# Redesigning a minibinder for a DNA methylase, swap by swap

The surface this binder covers on its target, a DNA methylase from the Bacteroidota/Chlorobiota group, is built from strands and their adjoining loops. It mixes aromatic and aliphatic side chains with histidines, lysines and arginines. The binder is a helical miniprotein of 86 residues.

The target sequence: MNDSTLAENLLPYDGIALYIPNFIEQHEASILYDILLDSIEWQRDIVKMFGKTHILNRKMAWYGDSDKKYSYSGISRSPISWTPELIKIKLLCESLCLHSFNSCLLNYYQDGIQGMGWHADNEKELGNNPIIASVSLGAVRTFRCKHRISHHTIDIALESGSLLIMKGSMQHNWVHSLPISRRVKDARINCTFRTIIE

The starting binder: MKYNKETLKKAIEAVKELLKGHSDDEIALKVLDDIKELIEKGELTKESLKKIAEKYDVKYDDPIKLLNLIQEEDPDLDEDAMMDEN

Every structure and binding verdict here comes from a computed prediction, not a measurement. Each step makes one or two swaps in the template, the best binder so far. Swaps always refer to binder residues, and target residues are marked as such.

## 1. A28L/M83A

It seems that A28L/M83A, placed in the template, is highly unfavorable to predicted binding. In the template, A28 on helix 2 rests against target F50, and M83 on helix 5 against target V175. The variant cannot be placed reliably. Leucine may crowd the phenylalanine, alanine may give up useful packing, or both.

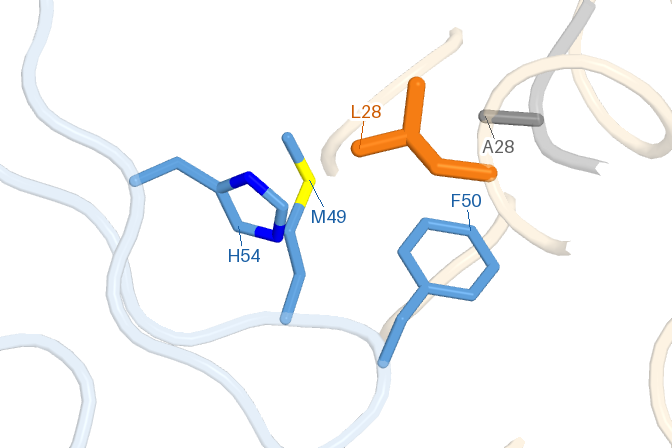
A28L beside target M49, F50 and H54, with the old side chain in gray, the new one in orange and target residues in blue. Each close-up shows one of several predicted models, with close polar atoms joined by dashes; the text goes by what most predictions agree on, which may be fewer bonds.

## 2. A28D/M83A

The A28D/M83A variant, set against the template, is predicted to be a far weaker binder. Again, no dependable arrangement emerges. A charge beside the ring of target F50 is plausibly costly, but these first two steps share M83A, so position 28 cannot be singled out.

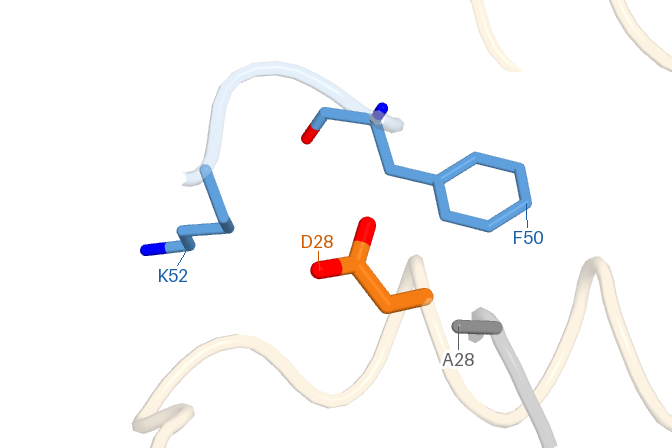
A28D with target F50 and K52.

## 3. D61E/A81V

With D61E/A81V, the binder is expected to bind more tightly, and both swaps enter the template. Neither position 61 on helix 4 nor 81 on helix 5 touches the target consistently, before or after. The backbone of binder P75 gains a hydrogen bond to target W118, so the benefit may be indirect.

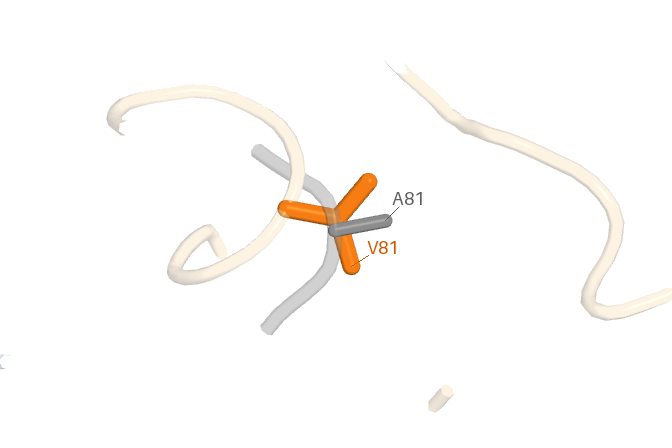
A81V, with no target residue near enough to draw.

## 4. K10D/D24G

Per the model, K10D/D24G probably lowers affinity sharply. K10 on helix 1 sits near the like-charged target R182, yet aspartate forms no lasting contact in its place. In a loop, D24 grazes target K52, while G24 makes a backbone hydrogen bond to it. Losses elsewhere may outweigh these apparent gains: binder D25 drops its hydrogen bond to target H54, and binder M83 leaves target V175.

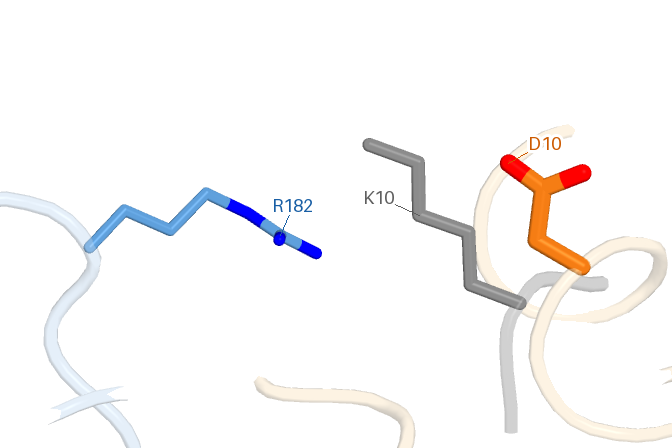
K10D with target R182.

## 5. L69W

In the template, L69W looks very unfavorable to modelled binding. L69 on helix 4 nestles against target M49 and L56, and with tryptophan no convincing complex forms. The large ring is probably too bulky for this hydrophobic spot.

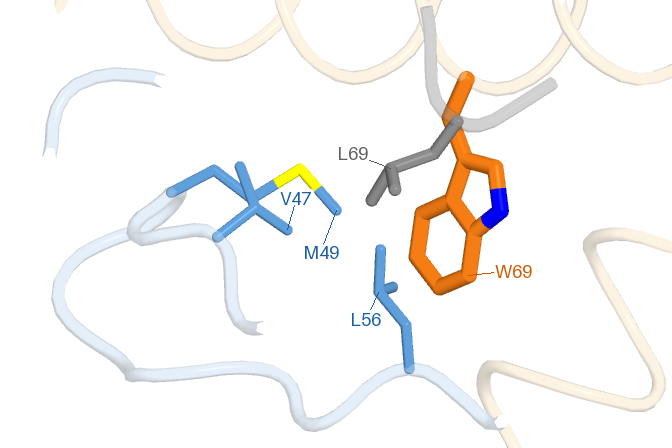
L69W with target V47, M49 and L56.

## 6. D80T

The D80T variant is computed to bind about as well as the template, which stays unchanged. D80 on helix 5 hydrogen-bonds to target H151, whereas threonine holds no regular contact. That bond appears dispensable.

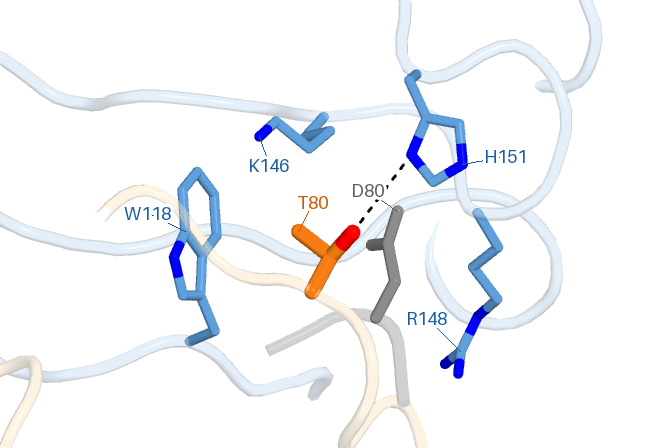
D80T with target W118, K146, R148 and H151.

## 7. K65E/D74E

With K65E/D74E, the binder is expected to bind far less tightly. K65 on helix 4 lies along target V47 and M49 and hydrogen-bonds to the backbone of target K48, while loop residue D74 has no consistent partner. The variant's placement is uncertain. Glutamate lacks lysine's reach and donor group, making K65E the likelier cause, though it is not tested alone.

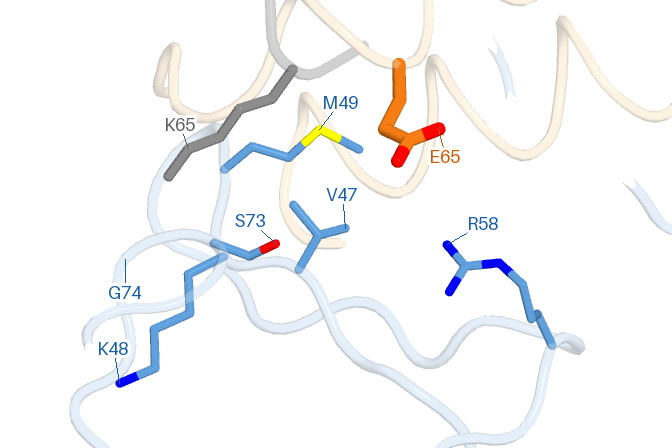
K65E laid onto the earlier design's pose, near target V47, K48, M49 and R58.

## 8. D25P/P63S

Per the model, D25P/P63S probably cuts affinity steeply. Loop residue D25 leans on target K52 and H54, hydrogen-bonding to the histidine, and P63 on helix 4 just brushes target F50. The variant finds no clear binding mode. Proline at 25 cannot make that side-chain bond, and either swap could alter the backbone's shape.

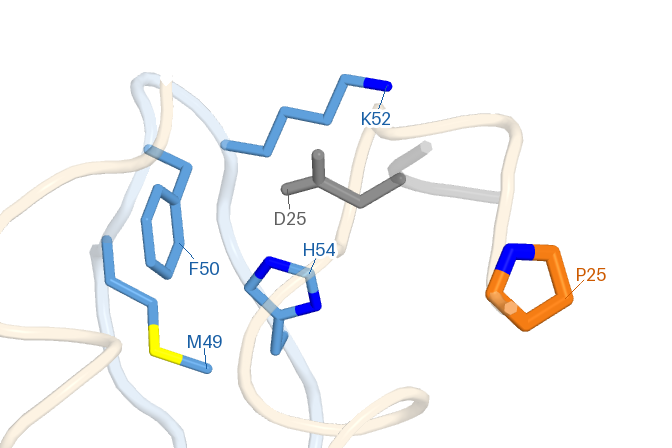
D25P overlaid on the earlier design's pose, with target M49, F50, K52 and H54.

## 9. A28K/E72P

Placing A28K/E72P in the template seems strongly unfavorable to predicted binding. A28 touches target F50, while E72 on helix 4 forms a salt bridge with target R58 and rests on target M116. With no trustworthy structure for the variant, both swaps are suspects: lysine may crowd the ring, and proline removes a charge and may distort the helix.

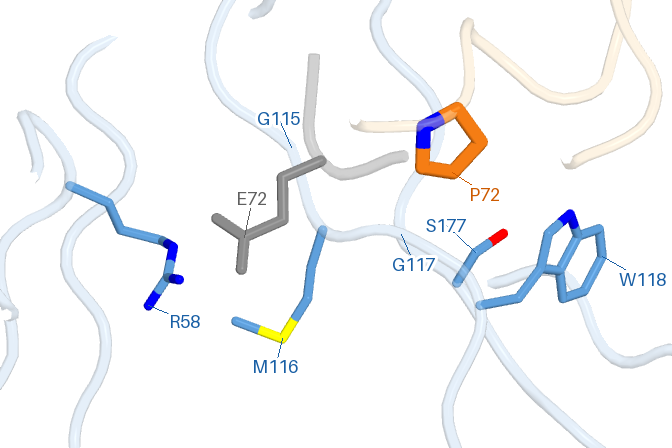
E72P laid onto the earlier design's pose, near target R58, G115 and M116.

## 10. D62Q/E73V

Set against the template, D62Q/E73V is a much weaker binder in the prediction. On helix 4, D62 fits against target M49 and F50 and hydrogen-bonds to the latter's backbone, while E73 only skims target I180. The new contacts cannot be read with confidence. Glutamine's extra length may spoil the bond, though valine could also unsettle the helix.

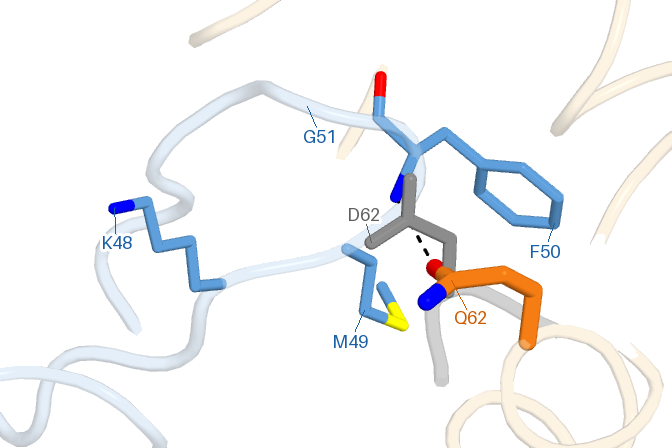
D62Q with target K48, M49, F50 and G51.

## 11. L69I/D80P

With L69I/D80P, much looser binding is expected. Isoleucine keeps leucine's contact with target M49 but misses target L56. Proline trades the hydrogen bond to target H151 for packing against target W118, K146 and V175, and binder P75 loses its backbone bond to that tryptophan. Both new residues favor helices less than the old ones, so either could be responsible.

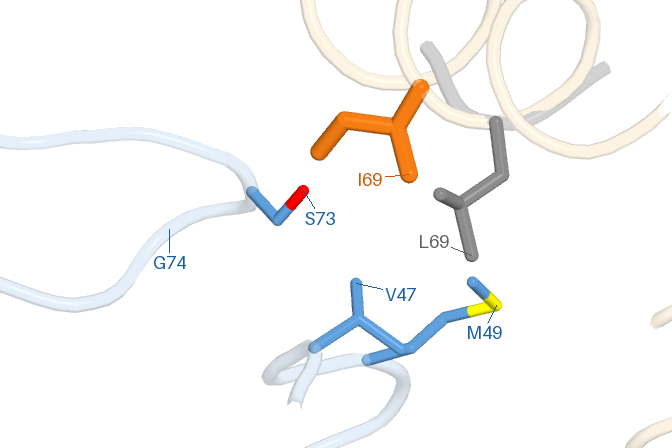
L69I, with the old binder laid onto the new pose, near target V47, M49, S73 and G74.

## 12. D78Q/E79W

Per the model, D78Q/E79W probably leaves affinity about where it is, and neither swap is kept. Both loop acids form salt bridges with target K146, and E79 also rests on and hydrogen-bonds to target W118. Afterward, Q78 merely grazes the lysine and W79 the tryptophan. Binder P75 and D76 lose interactions too, so the contacts do not explain the even result.

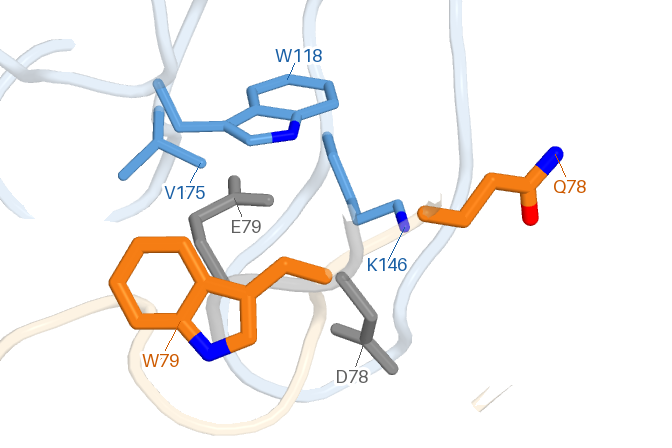
E79W and D78Q with target W118, K146 and V175.

## 13. H22D/E79W

H22D/E79W seems largely inconsequential for predicted binding, so the template stands. Loop residue H22 touches target I55, and aspartate keeps that contact while adding a hydrogen bond to its backbone. W79 gives up glutamate's links to target W118 and K146. Elsewhere, binder D78 and V81 gain packing as M83 loses some, so the changes may cancel.

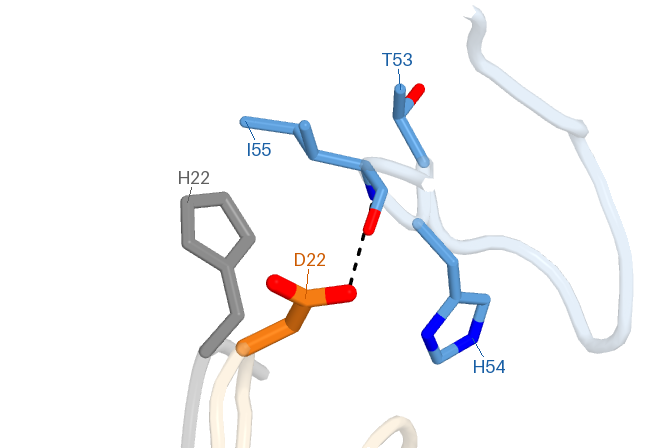
H22D with target T53, H54 and I55.

## 14. K65Y

The K65Y variant is modelled as a weaker binder than the template. Tyrosine still covers target V47 and M49 and also reaches target S73 and G74, but its hydrogen bond goes to the backbone of target G74 instead of K48. Binder M83 also slips off target V175. Lysine's particular bond may matter more than added contact area.

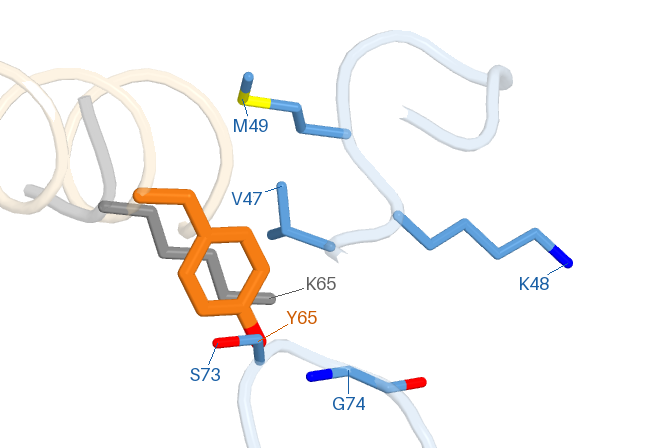
K65Y with target V47, K48, M49, S73 and G74.

## 15. H22D/A28G

With H22D/A28G, tighter binding is expected, and both swaps are carried forward. Here position 22 lets go of target I55, and G28 retains only a trace of alanine's contact with target F50. Between them, binder S23 gains contact with target K52 and a hydrogen bond to the backbone of target T53, while binder D25 reaches target F50.

This loop may be settling into a better fit, offsetting the lost bonds from binder P75 and D76 to target W118 and R144. Neither swap is isolated, so the credit belongs to the pair.

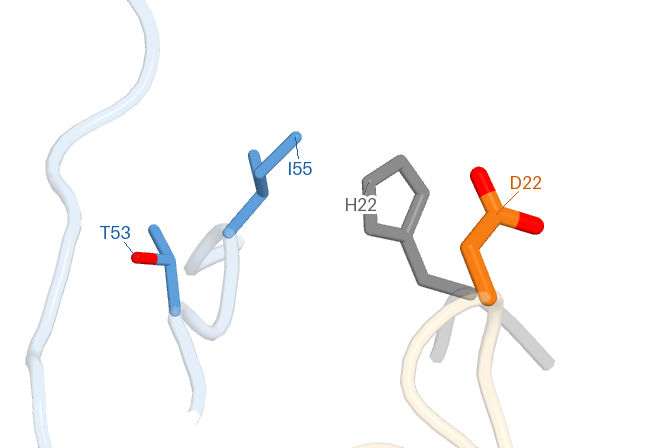
H22D with target T53 and I55.

## 16. L77F

Per the model, L77F probably boosts affinity greatly, and it joins the template. Leucine at this loop position has no stable target contact, and phenylalanine only brushes target W118. The gain looks indirect: binder Q71 now hydrogen-bonds to that tryptophan's backbone, while binder N86 rests against the same residue and makes a backbone hydrogen bond to target R148.

Phenylalanine may reorganize the binder's tail. In exchange, binder S23 loses its bond to target T53, and binder D80 its salt bridge with target K146 and packing against target H151.

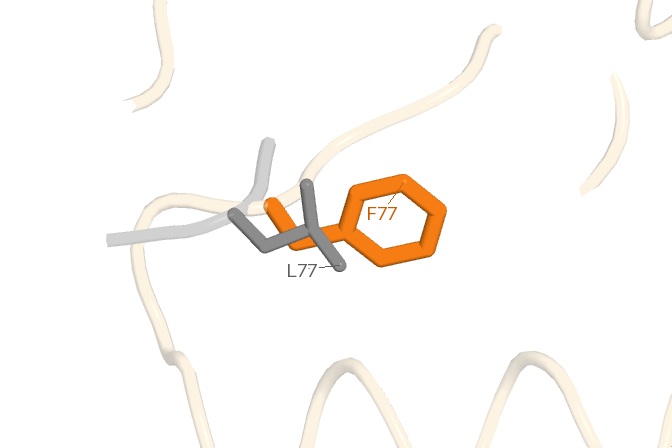
L77F, with no target residue close enough to show.

## 17. D76E/D80S

It seems that D76E/D80S is unfavorable to computed binding. Position 76 has no steady partner with either acid, and position 80 only skims target H151 as aspartate or serine. Binder N86, however, loses its hold on target W118 and R148, which suggests a disturbed tail.

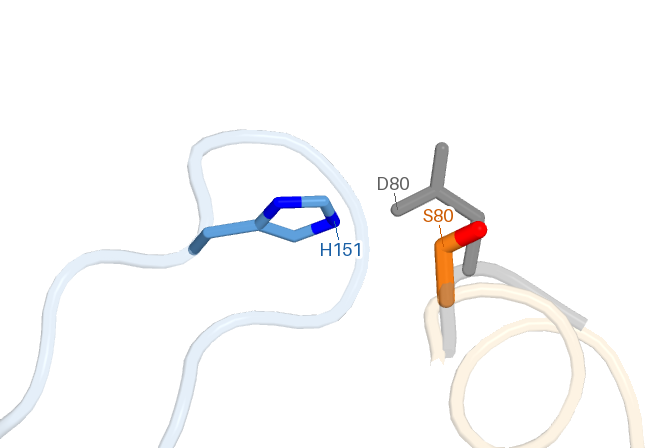
D80S with target H151.

## What this target wants

The best design is the template from step 16, carrying H22D/A28G/D61E/L77F/A81V. It is predicted to bind far better than the start, with a confidently modelled interface.

Its sequence: MKYNKETLKKAIEAVKELLKGDSDDEIGLKVLDDIKELIEKGELTKESLKKIAEKYDVKYEDPIKLLNLIQEEDPDFDEDVMMDEN

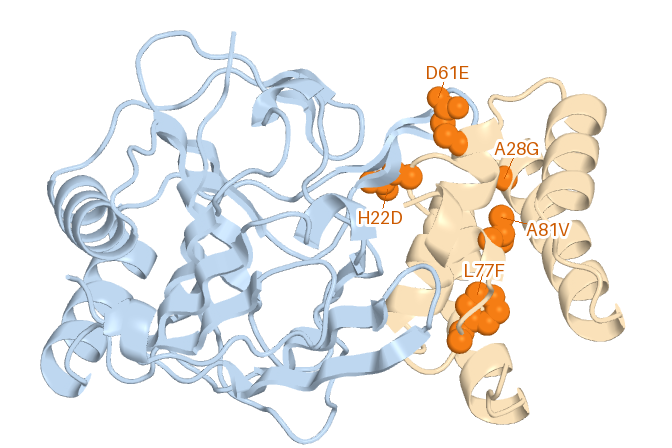
The final complex, with the target in pale blue, the binder in pale orange and side chains that differ from the start as orange spheres.

The predictions favor a hydrophobic cradle around target M49 and F50, made by binder I27, V31, V58, L66 and L69, with a small residue at 28. Polar anchors surround it: aspartate at 25 for target H54, aspartate at 62 and lysine at 65 for the target's backbone, and glutamate at 72 for target R58. They also favor phenylalanine at 77, with binder Q71, M83 and N86 gathered around target W118.

The clearest things to avoid are tryptophan at 69 and tyrosine at 65. Paired swaps also cast suspicion on larger residues at 28, alanine at 83 and new prolines at the interface. The acids at 78 to 80 look more negotiable, tolerating some replacements in an earlier template. Since every retained swap ends up with little or no direct target contact, the predictions favor preserving the anchors and tuning the residues around them.